Designing a minibinder for a ubiquinone biosynthesis O-methyltransferase

Our target is a ubiquinone biosynthesis O-methyltransferase from Actinomycetota.

Target sequence: MGQRLRILDVGMGQGTQALRLARAGHTVTGLESDPELLRAAREALSGEPAGIRERFRLIEGDGRETGVHFLPGSFDVVLCHGVLMYVDEPDAMLAGLARMLAPGGLLSLVVRNADALAMRPGLAGDWAGALAAFDADTCAGERGVPARADRLDTLTATLAGIAAPLQAWYGVRVFTETVPGDEGLPAAQELDRLLAAEDRAGRTDPYRRVASLLHLCGVRG

Starting minibinder: MSDRDRDRDRDRDDIDKIPPEIHEMIIDFEIFEALLRYYNDHRDDDDDDLEELFERYRRYLLR

Structure prediction before any mutation:
């Protein structure tokens, strides 16, 4: 049993990650503004034992306005996974998230990796698309909505500027970005190997530098 | 590591344990979402495959 932490999941979606952390014993607050995602999260929560439900709090709200909902320094960990790419003022949002952290607290970000945008078109033989992607800082997001892709160096500087300097970073989906659409579900033994290979690649240079997603961990001083 | 960071070393040790745990959670989530999307787009109408994928996903969600 690890240390029990106070965790804020900003843009929690339907709560899959937040509930996993609550099952691990953490106190988790989920912030989400989409009514359909909130309904799905409430349904998932209703299926949990009372002990887990007592550790989970769901709040309807905008991730750009965390100061409206919480006092500064209220959390040991703040998660912002797959949210920043849709935000007009990412530096302002990140500064707000950092203010929610207690000293020594962790800011966990997951973003689209701009340094990897050429990989998918290049491996698919779309050479014009690959060439265009080297200079791009946007990509297709959910349901066709444009999403910002970020660069490790840029976010490293931003995190330093908001007093939550980068402590560690990882790649996510190094190999599976290019999985062809004609492969079936892997056998159980191969799924475990796939997860282990992705975990290893995401921790290992140079493979993590071309992952489709970046996971960044900043620590407030 | 400087001596002035000794108190932060205790807090840092706790935080260092959290990033790997959170990273593993992110990997599980992103890979299973991608596999579920792939399966739904290319399903062969075999319900056993879908149930097996849900059971594997549920297993990792309960970790």
């Amino acid at each position: 049993m690890g240390q029990r932490l106070r965790i804020l999941d900003v843009g929690m979606g339907q709560g899959t990650q937040a509930l996993r952390l609550a099952r691990a014993g953490h106190t988790v607050t989920g912030l989400e503004s989409d009514p359909e995602l909130l309904r799905a999260a409430r349904e998932a929560l209703s299926g949990e034992p009372a002990g887990i439900r007592e550790r989970f709090r769901l709040i309807e709200g905008d991730g750009r306005e965390t100061g409206v909902h919480f006092l500064p320094g209220s959390f040991d960990v703040v998660l912002c996974h797959g949210v920043l790419m849709y935000v007009d003022e990412p530096d302002a949002m990140l500064a707000g998230l950092a203010r929610m952290l207690a000293p020594g607290g962790l800011l966990s970000l997951v973003v689209r990796n701009a340094d990897a945008l050429a990989m998918r078109p290049g491996l698919a033989g779309d050479w014009a698309g690959a060439l265009a992607a080297f200079d791009a800082d946007t990509c297709a997001g959910e349901r066709g909505v444009p999403a910002r892709a970020d660069r490790l160096d840029t976010l490293t500087a931003t995190l330093a500027g908001i007093a939550a300097p980068l402590q560690a970073w990882y790649g996510v989906r190094v190999f599976t970005e290019t999985v062809p659409g004609d492969e079936g579900l892997p056998a159980a033994q191969e799924l475990d190997r796939l997860l282990a290979a992705e975990d290893r690649a995401g921790r290992t240079d140079p493979y993590r530098r071309v992952a489709s997603l970046l996971h960044l961990c900043g620590v407030r001083g | 590591m400087s001596d002035r960071d000794r108190d932060r070393d205790r807090d840092r040790d706790d935080i260092d344990k959290i990033p790997p745990e959170i990273h593993e959670m992110i990997i599980d989530f992103e890979i299973f979402e991608a596999l579920l999307r792939y399966y739904n787009d290319h399903r062969d109408d075999d319900d056993d495959d879908l149930e097996e994928l849900f059971e594997r996903y549920r297993r990792y969600l309960l970790r």

Every structure and every effect on binding here is computed, and none is measured.

We begin with F29L, in the binder's second helix, where F29 lies against the target's T16 and Q17. The replacement is predicted to be tolerated, with no real gain, so we keep the starting design. Leucine reaches the same two residues, which suggests that this contact does not need an aromatic ring.

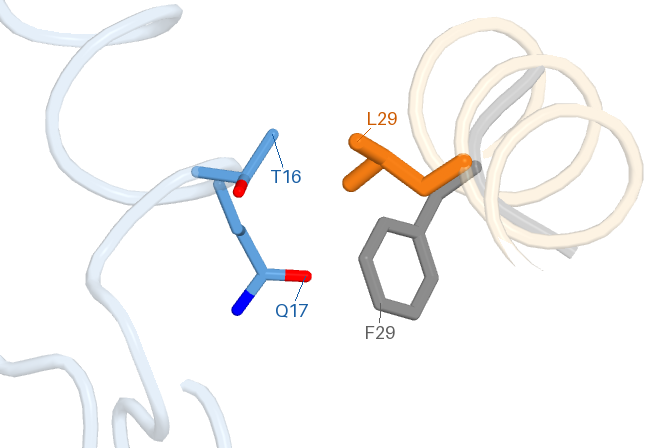
F29L is shown beside target T16 and Q17, with the old side chain gray, the new one orange and target residues blue. Throughout, dashed lines are the polar contacts of just the one model drawn; some don't hold up in repeat predictions, and the text doesn't count them.

Round two is I22M. In the same helix, I22 packs against L79 and H215 on the target's strands. Predicted binding is much weaker, and the binder can no longer be placed reliably. Methionine is also hydrophobic, so the site probably cares about shape, preferring compact, branched isoleucine to a long, flexible chain.

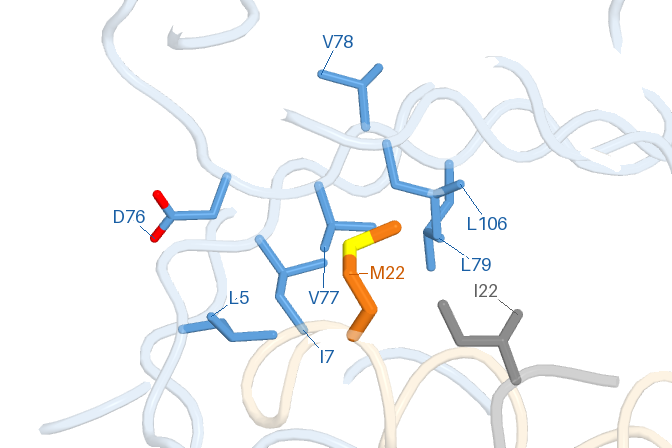
I22M is overlaid on the earlier design's pose, near target L5, L79 and L106.

Round three pairs P20L with I22N. P20, early in the second helix, only grazes the target's Y170, while I22 has its contacts with L79 and H215. The pair comes out behind in the prediction, with no dependable pose. A polar amide would be a poor partner for the target's leucine, but losing the proline may matter too.

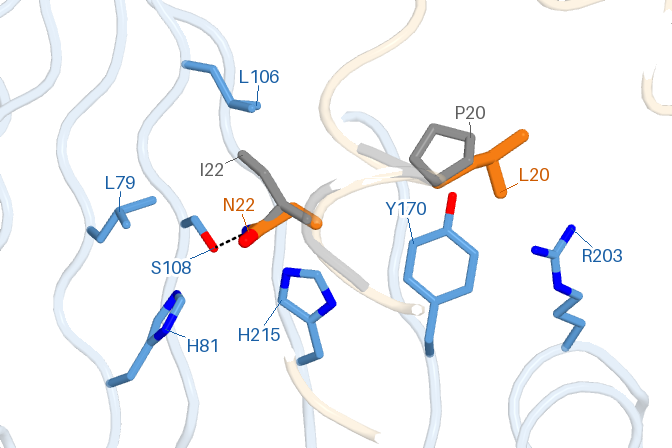
P20L and I22N appear with target L79, Y170 and H215.

We return to F29, which rests on the target's T16 and Q17, and try F29W. This replacement is predicted to be damaging, and the binder's position becomes uncertain. Since phenylalanine and leucine both serve, the likely trouble is the bulk of tryptophan's double ring.

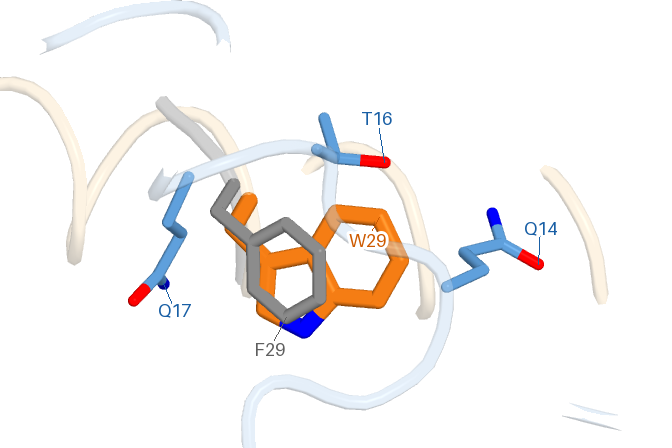
F29W is drawn with target Q14, T16 and Q17.

Round five combines E21D and H23E in the second helix. E21 brushes the target's L21, A24 and H26, whereas H23 packs against target Y170 and H215 and hydrogen-bonds to the latter. The design falls far behind in the prediction and has no trustworthy pose. I suspect the cost of trading a well-packed ring for a negative charge, though the two replacements are not tested apart.

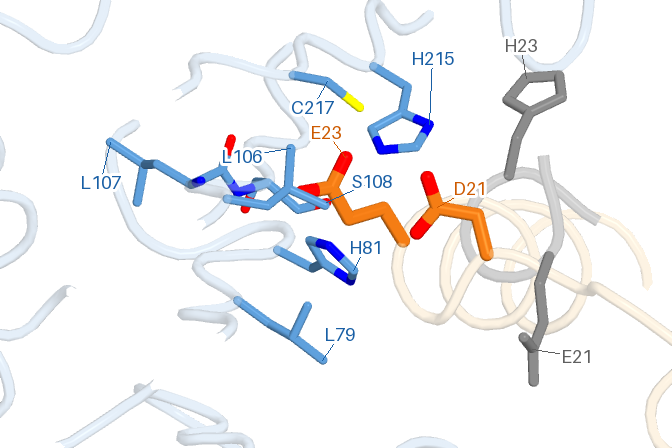
E21D and H23E are overlaid on the earlier design's pose, near target L79, H81 and H215.

Next come R12L and D28T. R12, in the first helix, has no lasting contact with the target, and D28, in the second, forms a salt bridge with the target's R20. Predicted binding is about the same, and neither is kept. L12 skims target G104, and T28 skims R20 and L195. Meanwhile, the binder's H23 gains a hydrogen bond to the backbone of target G171, and its Y38 meets target V179. The salt bridge may be dispensable, or these gains may offset its loss.

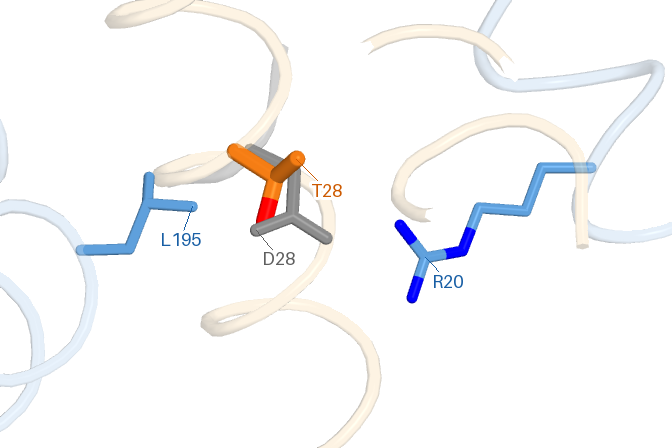
D28T is shown with target R20 and L195.

In round seven we make I26F and A34E, both in the second helix. I26 sits among the target's H81, V110, V172 and H215, and A34 lightly touches its R173. Together they are predicted to be severely damaging, leaving no reliable pose. Glutamate might seem a good match for arginine, but a phenyl ring could well overcrowd the enclosed site at 26. Either could be responsible.

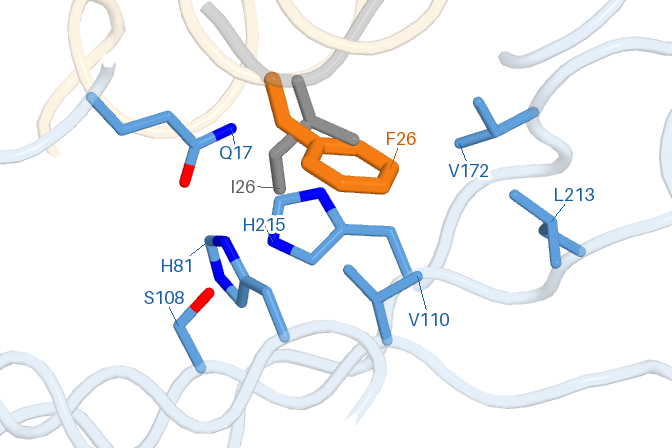
I26F is shown among target H81, V110, V172 and H215.

Round eight takes us to the loop before the second helix for I18Y. Here I18 contacts the target's L5 and L106. Predicted binding is far weaker, and no convincing arrangement emerges. Those leucines offer a greasy surface that plausibly suits an aliphatic side chain better than a large, rigid ring.

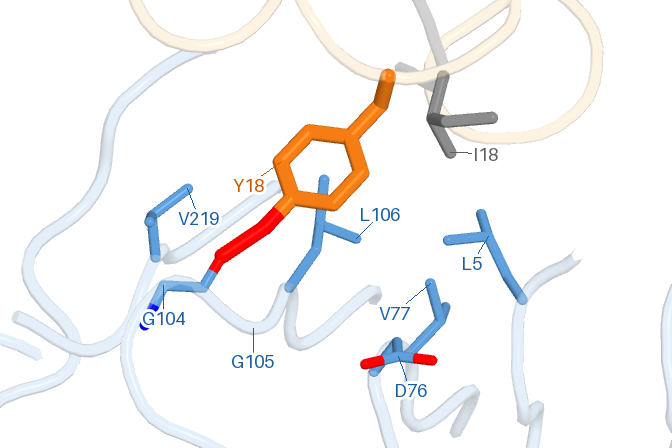
I18Y appears near target L5, V77 and L106.

Round nine tries I18F with Y57I. I18 again starts on target L5 and L106, while Y57, in the third helix, makes no consistent target contact. This pair comes out behind in the prediction, with its placement in doubt. Y57I may contribute, but both aromatic variants at 18 have now lost ground, which points to the ring itself and not just tyrosine's hydroxyl.

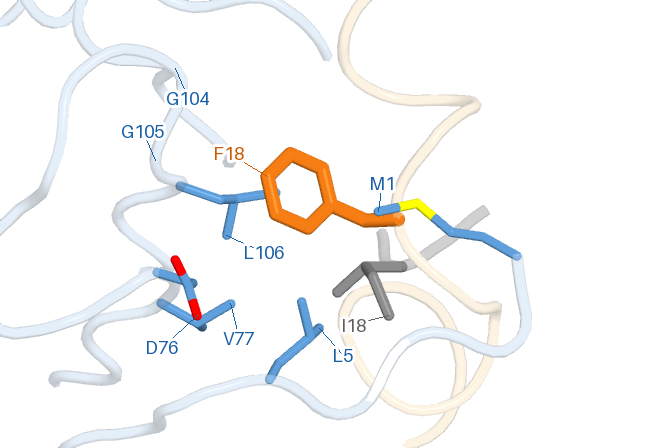
I18F appears near target L5, V77 and L106.

Now we try I26V, at the residue surrounded by target H81, V110, V172 and H215. It is predicted to be advantageous, and this becomes the best design so far. Valine keeps V110, V172 and H215 but lets go of H81, and the binder's P19 picks up target L5. Removing one carbon may let the helix settle more comfortably, a reading that also fits the earlier result with phenylalanine.

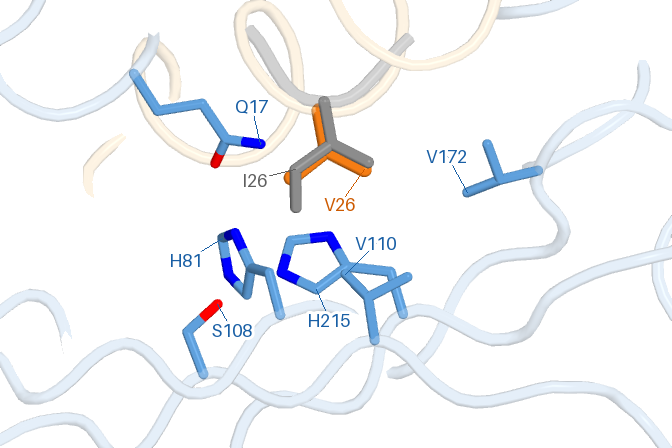
I26V is drawn among target H81, V110, V172 and H215.

On that background, round eleven makes A34V, where alanine now packs against the target's R173. Predicted binding is stronger, so we carry the valine forward. It holds the same contact, and one turn away the binder's E30 gains a salt bridge and a backbone hydrogen bond with R173. A little more nonpolar bulk may steady the arginine where E30 can engage it.

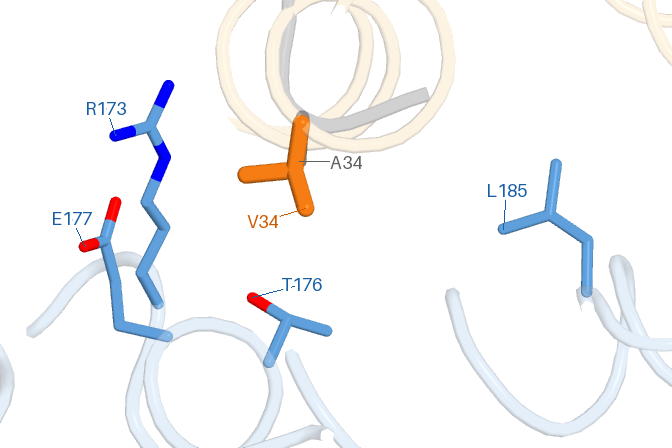
A34V is shown with target R173, T176 and E177.

Round twelve is E24N, at a second-helix residue that just reaches the target's R20. The prediction is essentially unchanged, and we keep the glutamate. Asparagine makes only glancing contact with target R20 and R203, so the charge here seems to contribute little.

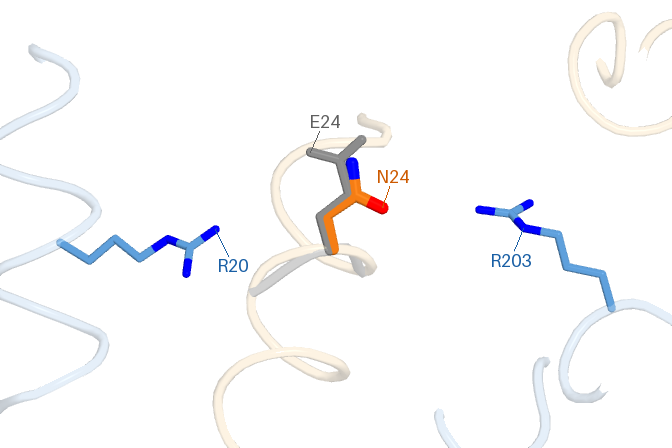
E24N is shown with target R20 and R203.

Round thirteen introduces D9R and L53R. D9, in the first helix, has no regular target partner, and L53, in the third, lies on the target's L185. The pair comes out ahead in the prediction, and both join the best design so far. R9 still has no partner, and R53 only brushes target L185 and P186. Elsewhere, binder V34 gains target V179, binder Y57 hydrogen-bonds to the backbone of target A188, and binder Y60 loses target L195. The binder may have shifted favorably, but the arginines' own contacts do not explain the gain.

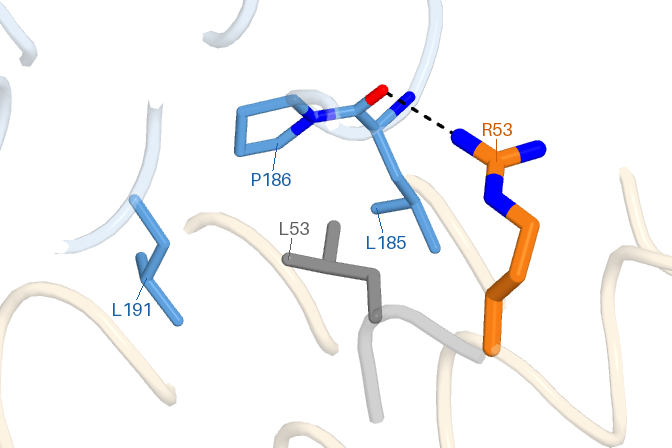
L53R is drawn beside target L185, P186 and L191.

Then we try E21F, in the second helix. By now, E21 forms a hydrogen bond with the target's H26. The replacement is predicted to be tolerated without benefit, and it is set aside. The ring packs against target L21 and binder P19 gains target L106, but binder I18 loses target Q167 and binder I22 loses target L21. It looks like an even exchange.

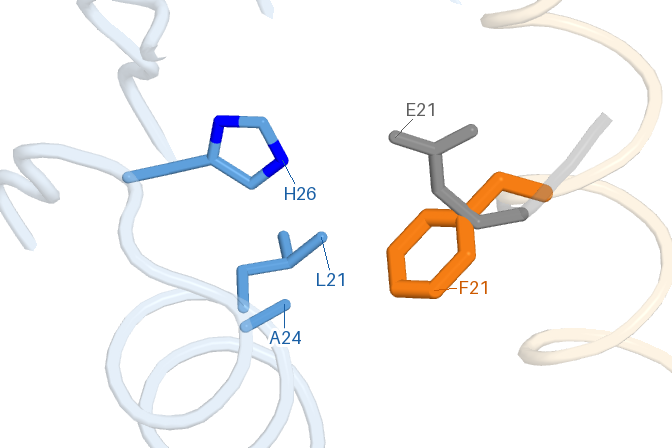
E21F appears with target L21, A24 and H26.

Round fifteen combines M25I and R37D in the same helix. M25 rests on the target's Q17, R20 and L21. R37 hydrogen-bonds to the backbone of target E177, but sits near the like charge of R173. Predicted binding hardly moves, so we keep neither. Isoleucine preserves methionine's contacts, while aspartate finds no steady partner. Relief from repulsion may be cancelled by the lost hydrogen bond.

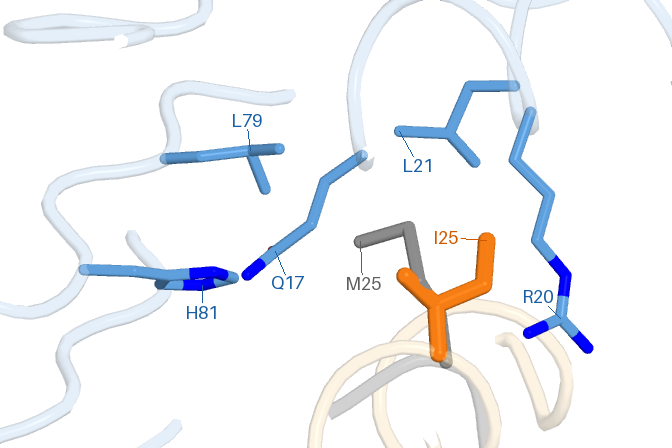
M25I is shown with target Q17, R20 and L21.

In round sixteen we make Y57I and Y60K in the third helix. Y57 now packs against the target's L185, P186, A188 and L191, with hydrogen bonds to the backbone of P186 and A188. Y60 touches target L191 and hydrogen-bonds to D192. The combination is predicted to be advantageous and becomes the best design so far. I57 retains just L185 and P186, while K60 keeps L191 and forms a salt bridge with D192. Binder I31 and V34 both gain target T176. Lysine seems well suited, with a carbon chain for the leucine and a charge for the aspartate, but we cannot divide the credit. Y57I also appeared in round nine's setback, so its company or background apparently matters.

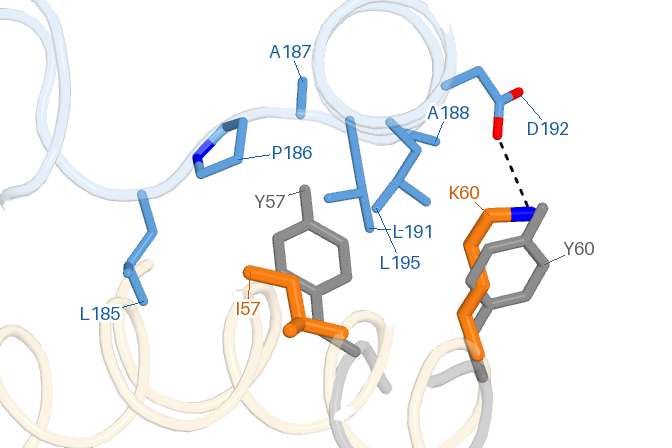
Y57I and Y60K are drawn with target L185, P186, L191 and D192.

Round seventeen tests D3Y and D14Y in the first helix, where neither aspartate now holds a target contact. They come out level in the prediction and are not adopted. Y3 finds no stable partner, and Y14 merely grazes target G104, G105 and L106. These positions probably lie too far out for the rings to help.

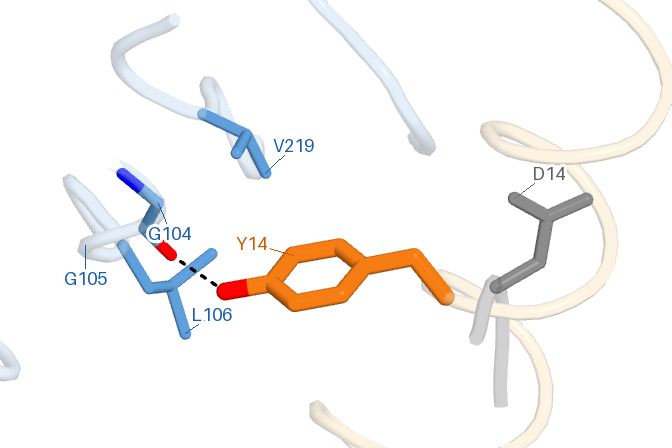
D14Y is shown near target G104, G105 and L106.

The best design overall is the one from round sixteen, carrying D9R, I26V, A34V, L53R, Y57I and Y60K. Its predicted binding is much stronger than the starting design's, and its interface is modelled with confidence.

Final sequence: MSDRDRDRRRDRDDIDKIPPEIHEMVIDFEIFEVLLRYYNDHRDDDDDDLEERFERIRRKLLR

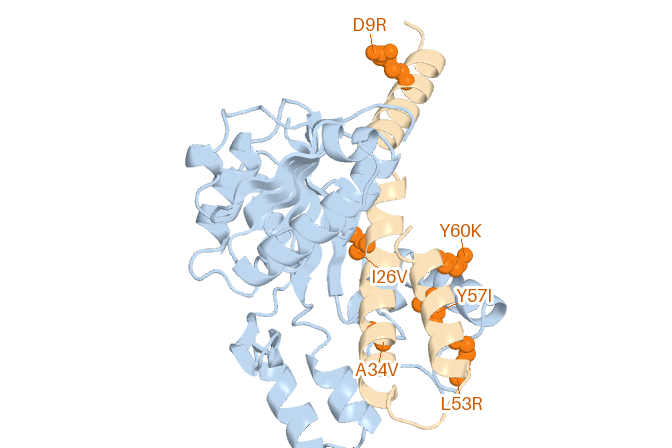
The final complex shows the target in pale blue, the binder in pale orange and the changed side chains as orange spheres.

So what does this target want? The predictions favor compact, branched hydrophobic residues against its strands: binder I18 by target Q167 and C217, I22 by L21 and L79, and V26 by V110, V172 and H215. They also favor retaining binder H23 against target Y170 and H215. Against the target's helix around Q17, methionine or isoleucine serves at binder position 25, and phenylalanine or leucine at 29.

Farther along, the favored design sets binder V34 and E30 against target R173, with I31 on target T176, L194 and L195. From the binder's third helix, R53 hydrogen-bonds to the backbone of target L185, I57 covers L185 and P186, and K60 pairs with D192, although each of these arrived with another replacement.

The predictions argue against aromatic rings at binder position 18, methionine at 22 and tryptophan at 29. Less certainly, because they were tried only in pairs, they discourage asparagine at 22, glutamate at 23 or 34, and phenylalanine at 26. Above all, they favor a close fit over added bulk.